# A minibinder for a Bifidobacterium Wbl protein

The target, a 4Fe-4S Wbl-type domain-containing protein from Bifidobacterium: MNGRDMMPACARIAAVDPAMADRMWNTTTDDDGRDLVDERMRGKGRVLCAACPMRLDCISRALVNGWKDKAVYGGLDYASRWTLARLIARDLHIADGGLHRIPRSRVRDWLAEHPDWGERMRRDGRDYWRRTKRRQRSRREYTHDDPLSLPTEPVPKGLVQGSLF

The starting binder, 65 residues long: NLSKKEQLKAMLLFYMEQLGIDDDELLEKMYEIVEKIPDEDLDEMDEDEMNDLIAKILTQFIRNR

Co-folded model of the target and the binder:
Amino acid sequence: MNGRDMMPACARIAAVDPAMADRMWNTTTDDDGRDLVDERMRGKGRVLCAACPMRLDCISRALVNGWKDKAVYGGLDYASRWTLARLIARDLHIADGGLHRIPRSRVRDWLAEHPDWGERMRRDGRDYWRRTKRRQRSRREYTHDDPLSLPTEPVPKGLVQGSLF
Amino acid sequence: NLSKKEQLKAMLLFYMEQLGIDDDELLEKMYEIVEKIPDEDLDEMDEDEMNDLIAKILTQFIRNR
């Protein structure tokens, strides 16, 4: 296997077409300087991450470092990484936000030992989203006048405090 | 005018190239999986479902864990 076969697809694409790599695994910028997510290209990026030999290393690095940006690591957006970090911490009996205190290899090994981690993560994400949406709807029903405009990826308050990273 | 199966095979080849994998025997095994999928199941898939299917086929044959 030559050196090109060892490089992740995201690195190969970023080297020759950085704009495409941004659309697949990061954000682009609109005319007003706001971050845009290209959902169609993100779909293609997720296919490449699903088949990437470094997927679990990439995910474990992002989780241990607690990266909160809008980029995709191992096919996971921030909401997915947030959910997965909570799931792993719970299974390892570690406090929320505590994965940075253990070796990355421990997190990677957990992922390898639990091949259903993706299904568990998606289930937990749906359960969290339902609770968050229900809570927000209750506040809006109290006010009665607010048209529904919910965040697409809500961020729990406890995870965005800089003191945890 | 490419059928859904031909499109799926072309996408598999494209993803294999992006992954840096040049293995005709492996690609042929993936094509065999595609041929077994009923045409009506493919015709009903949207882009997200097609991407999920492609990811399942790729990971079945490529060690990435």

The site was a helical surface of the target, with nonpolar V47, L48, A50 and A51 beside basic R40 and K44. From the binder's helix 1, Y15, Q18 and L19 gathered around target L48. From helix 4, N51 and I54 lay against target V47, L58 against A51 and T59 against A50, while binder E47 formed salt bridges with R40 and K44.

Every structure and verdict here came from prediction, and none from measured affinity. Each design was compared with its parent, the best design up to that point.

## Helix 1 and the surface around target L48

We began with M11D, Q18T, L19Y and I54L. Binder M11 had no steady contact, Q18 touched target L48, L19 touched L48 and A51, and I54 touched V47. This design outperformed the start in silico by a wide margin and became the parent.

D11 now formed a salt bridge with target K44, T18 reached A9 and I13 as well as L48, and L54 stayed on V47. Y19 added packing against target A9 and C52 and hydrogen bonds to the backbone of L48 and C52. Elsewhere, binder F14 met target M24, Y15 met K44, and D52 paired with R46. Broader packing and better charge pairing probably both helped, though no single substitution could take the credit.

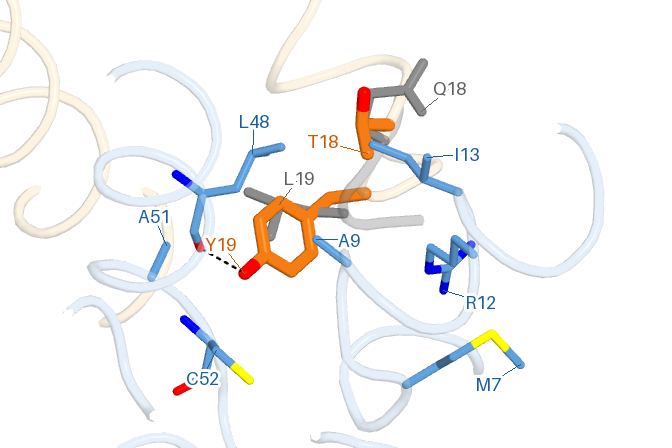
L19Y and Q18T near target A9, I13, L48, A51 and C52, with old side chains gray, new ones orange and target residues blue. Only one of the repeated predictions is pictured each time, with dashes for its possible hydrogen bonds; only those that persist from model to model count as bonds in the text.

Next came Y15F, D22I, D23G and I62M. Binder Y15 lay against target K44, V47 and L48, I62 grazed A51, and the two loop aspartates had no steady partner. The set was predicted to be neutral, and the parent stayed. F15 kept the same neighbors, suggesting that the ring mattered more than its hydroxyl. M62 settled onto target A51 and binder N51 gained a hydrogen bond to K44, while Y19 lost its packing on C52.

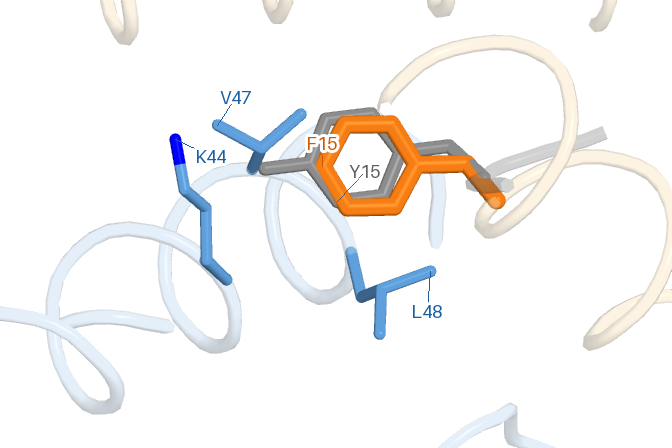
Y15F beside target K44, V47 and L48.

T18L and F61A changed a threonine resting on target A9, I13 and L48 and a phenylalanine with no steady target contact. The pair was computed to be strongly unfavorable and was dropped. L18 gained a backbone hydrogen bond to target R12 but lost A9, and helix 4 lost packing on target R40, G43 and V47. The larger leucine may have shifted the binder, or removing F61 may have loosened its fold.

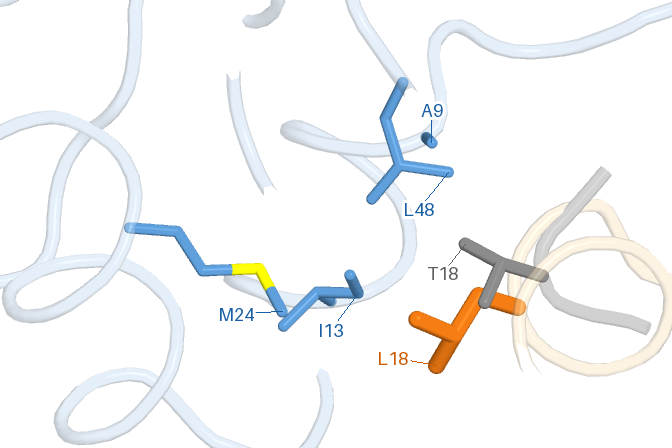
T18L among target A9, I13, M24 and L48.

## The contacts with target A51, K44 and M24

In helix 4, L54I and L58E replaced leucines that sat on target V47 and A51, respectively. This design badly underperformed in silico and was set aside. No reliable bound arrangement emerged. Since the starting binder had accommodated I54, the likelier culprit was E58, which would bring a charge against a nonpolar surface.

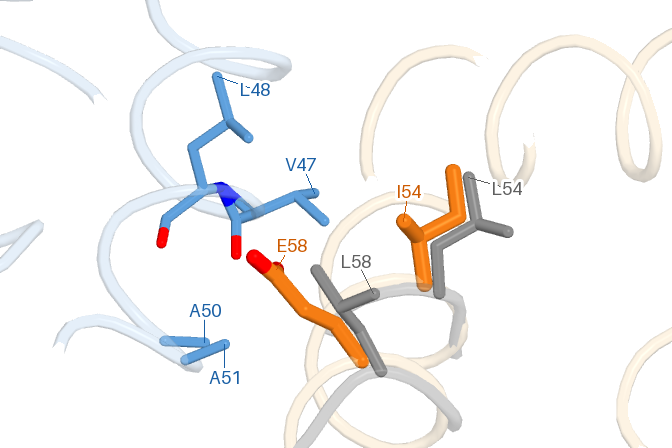
L58E and L54I near target V47, L48, A50 and A51, with the variant laid onto the parent's pose.

Another design combined D11I, F14Y, N51L and R65E. Binder D11 had paired with target K44, F14 lay on M24, N51 sat on G43 and V47, and R65 just brushed M1. The prediction was highly deleterious, so the parent remained. The binder could not be placed with confidence. Isoleucine could not preserve the salt bridge, and leucine may have fitted poorly against target G43, but the causes could not be separated.

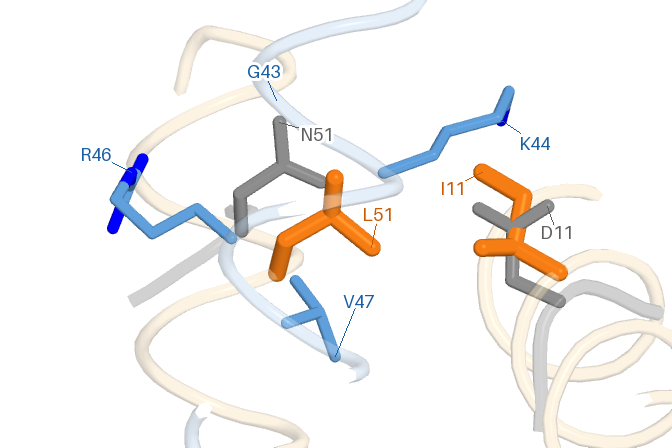
N51L and D11I near target G43, K44, R46 and V47, with the variant superposed on the parent's pose.

F14K, on its own, replaced the ring resting on target M24. It was computed to be very unfavorable and was not kept. K14 found no steady partner, and although binder R63 reached target A51, both D11 and Y15 lost K44, and N51 lost G43. Methionine offers a good nonpolar surface for an aromatic ring, and that pairing apparently steadied the neighboring contacts too.

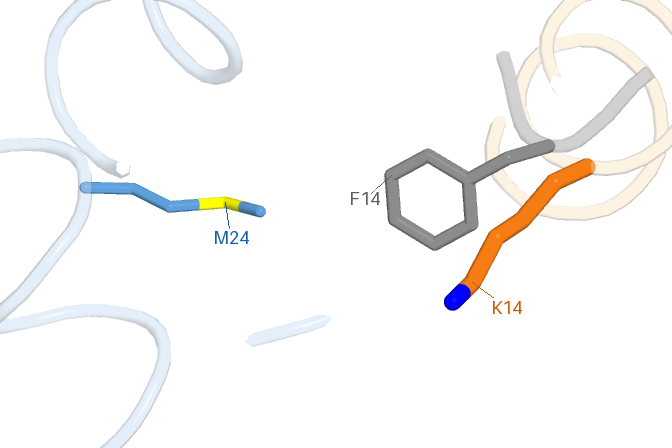
F14K beside target M24.

## The rim of helix 1 and binder position 19

Q7E changed a helix 1 glutamine that had no steady contact with the target. It was predicted to be beneficial, and this design became the parent. E7 had no steady contact either, and binder E47 lost its packing on target R40, so the contacts did not explain the gain. Longer-range attraction to the basic site was one possibility.

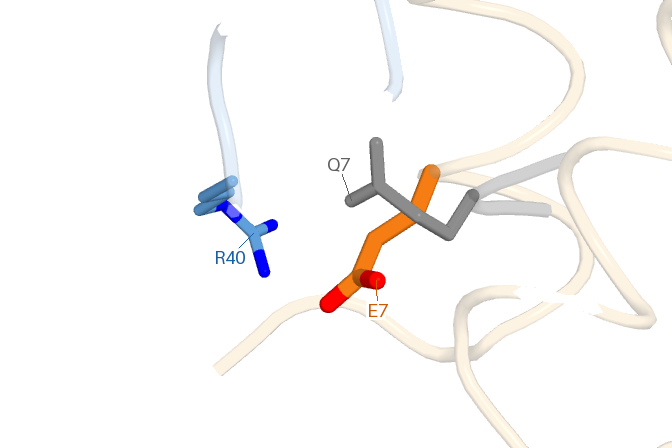
Q7E with target R40.

Then came N1S, M16L, Y19M and E44A. Of these binder residues, only Y19 engaged the target steadily, packing against A9, L48 and A51 and hydrogen bonding to the backbone of L48 and C52. The design underperformed its parent in silico and went no further. M19 kept target L48 and A51 but lost A9 and the hydrogen bonds, which methionine cannot donate through its side chain. That loss plausibly outweighed the return of binder E47's packing on R40.

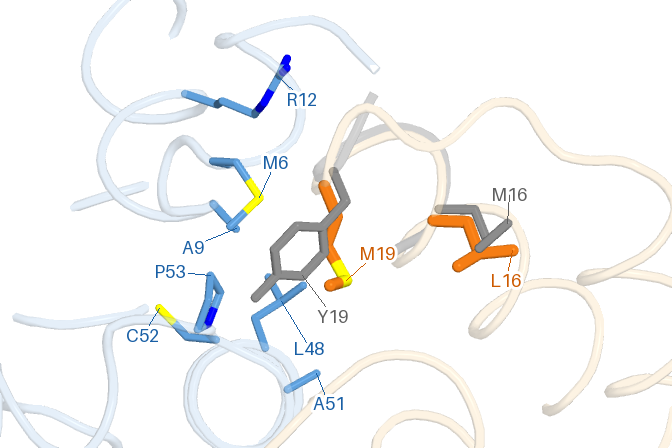
Y19M and M16L near target M6, A9, L48, A51 and C52.

## Helix 4 and the neighborhood of target R46 and V47

D52P and L54I altered the aspartate paired with target R46 and the leucine on V47. Together they were predicted to be severely deleterious and were discarded. The model gave no dependable complex. Proline would both remove the charge and interrupt the helix's backbone hydrogen bonding, making it the stronger suspect.

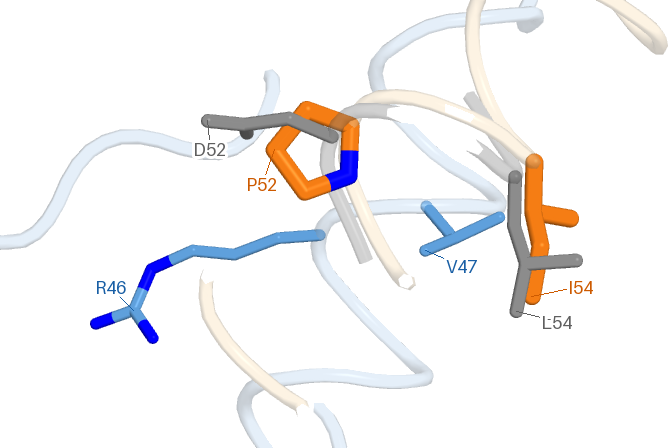
L54I and D52P near target R46 and V47.

Out in a binder loop, D22T replaced a residue with no steady target contact. The substitution was predicted to be neutral and was not adopted. T22 also stayed clear of the target, consistent with a position that asked little of its side chain.

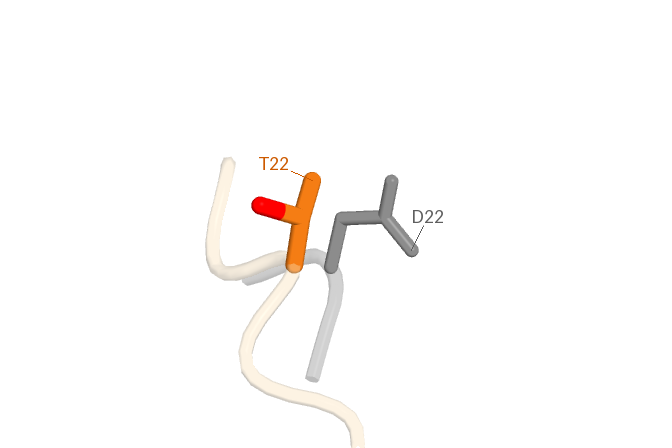
D22T, with no target residue close enough to be drawn.

I62V shortened a side chain that only grazed target A51. It was computed to make little difference, leaving the parent in place. V62 did pack against A51, but as in the design carrying M62, firmer contact there brought no evident advantage.

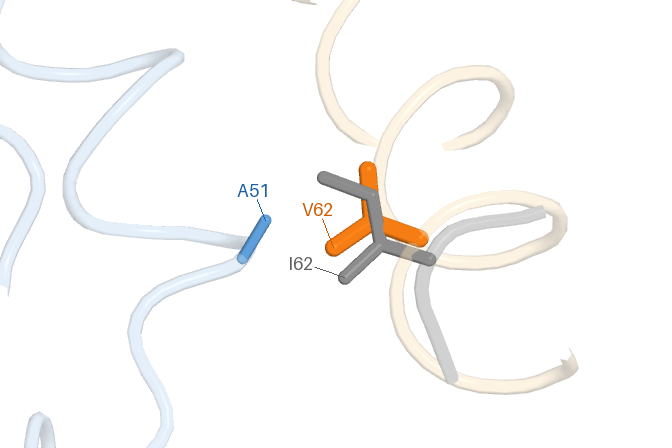
I62V beside target A51.

F14R and A55S changed the ring on target M24 and the alanine on V47. The result was computed to be strongly unfavorable, and neither was retained. Its binding mode was uncertain. Arginine probably repeated the problem seen with lysine at binder position 14, although a serine hydroxyl against valine may have added a cost.

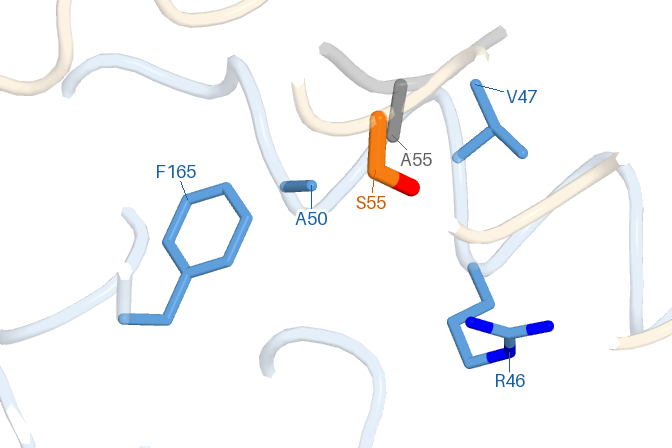
A55S near target R46, V47, A50 and F165.

## The charged border and the surrounding positions

Y15R, G20I, E47R and L54N were made together. Binder Y15 lay on target K44, V47 and L48, G20 brushed R12, E47 paired with R40, and L54 touched V47. In silico this design greatly underperformed the parent, which stayed. No convincing placement was found. The new arginines would face a basic surface and asparagine would replace nonpolar packing, so several substitutions could have contributed.

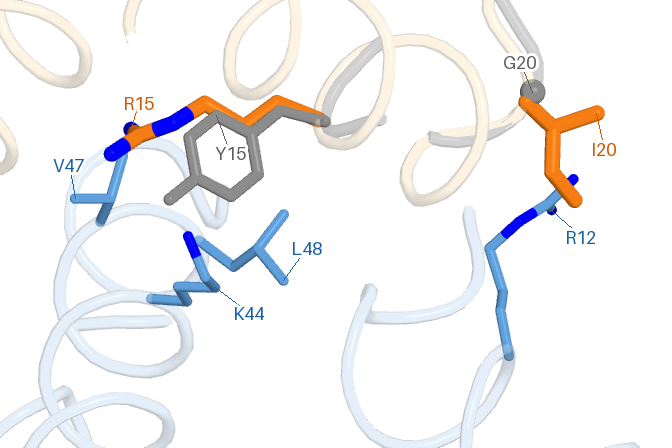
Y15R and G20I near target R12, K44, V47 and L48, with the variant overlaid on the parent's pose.

D52E and R65K each preserved a charge, one at the salt bridge with target R46 and the other at the binder's terminus, which had no steady contact. The pair was predicted to be deleterious and was left behind. Neither new residue held a steady contact. Glutamate's extra methylene probably put its carboxylate out of position for R46.

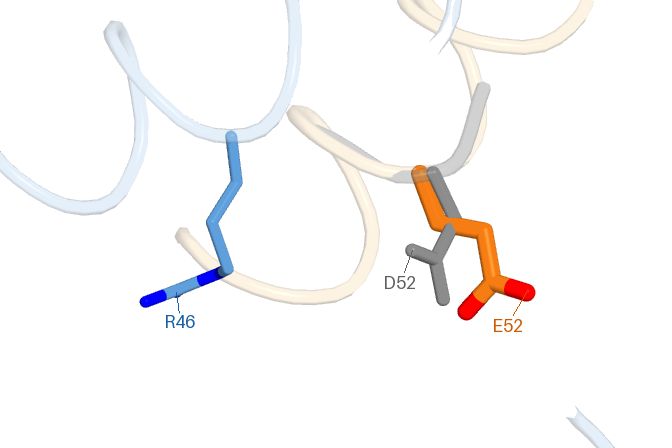
D52E beside target R46.

Y19Q, alone, replaced the tyrosine that packed against target A9, L48 and A51 and bonded to the backbone of L48 and C52. The computed effect was sharply unfavorable, and the parent kept its tyrosine. The variant had no trustworthy docked position. Glutamine can donate hydrogen bonds, but it presumably lacked the reach and broad nonpolar face needed here.

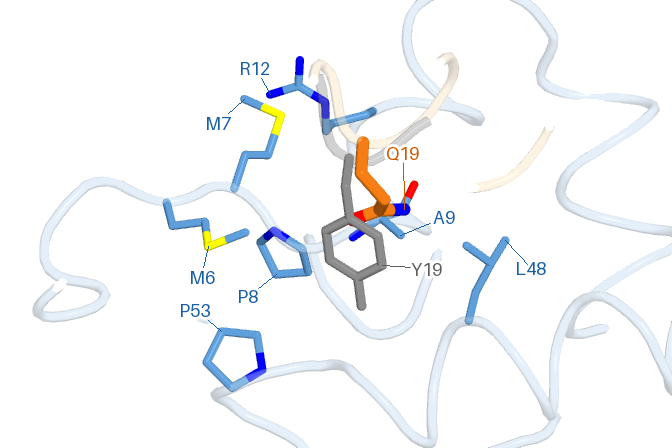
Y19Q near target M6, A9, R12, L48 and P53, with the variant laid onto the parent's pose.

L8A and Q60T changed residues in helices 1 and 4, neither in steady contact with the target. This design outperformed its parent in silico and replaced it. The new side chains made no steady target contacts, but binder I62 now packed against target M6. A small adjustment of the helices might have been responsible, though the contacts left the cause open.

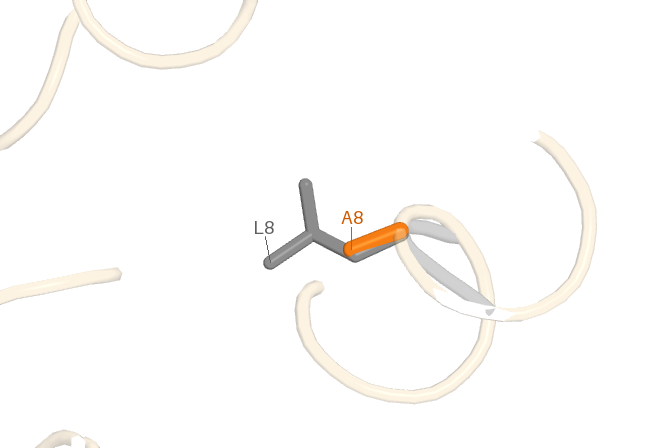
L8A, with no target residue near enough to be drawn.

## The complete interface

That design was the best overall. It carried Q7E, L8A, M11D, Q18T, L19Y, I54L and Q60T, had a confidently predicted interface, and far outperformed the start in silico.

Its sequence: NLSKKEEAKADLLFYMETYGIDDDELLEKMYEIVEKIPDEDLDEMDEDEMNDLLAKILTTFIRNR

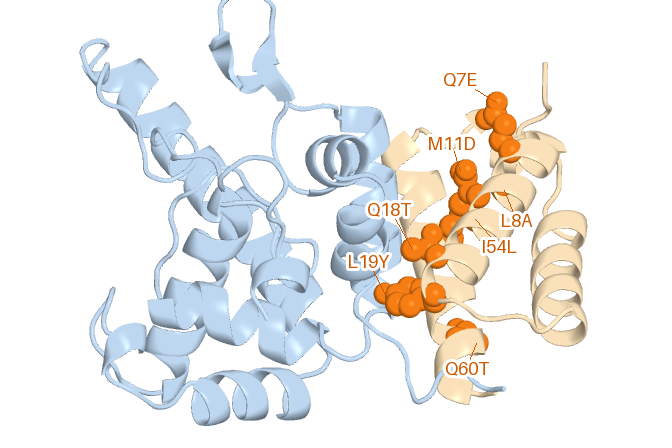
The whole final complex, with the target pale blue, the binder pale orange and side chains that differ from the start shown as orange spheres.

The predictions favored a nonpolar center bordered by acidic residues. Single substitutions gave the clearest support to two binder aromatics: F14 against target M24, and Y19, which combined packing around L48 and A51 with hydrogen bonds to the target backbone. Position 15 appeared to accept tyrosine or phenylalanine, and compact T18 fitted among target A9, I13 and L48. In helix 4, the best design placed N51 and A55 on target V47, L58 and T59 around A50 and A51, and I62 on M6.

At the border, the favored arrangement paired binder D11 with target K44, E47 with R40, and D48 and D52 with R46, with the shorter aspartate apparently preferred at 52. The predictions argued against positive charge at binder position 14 and glutamine at 19. More tentatively, because these came in combinations, they also disfavored methionine at 19, arginine at 15 or 47, extra bulk at 18, proline at 52 and a charge at 58.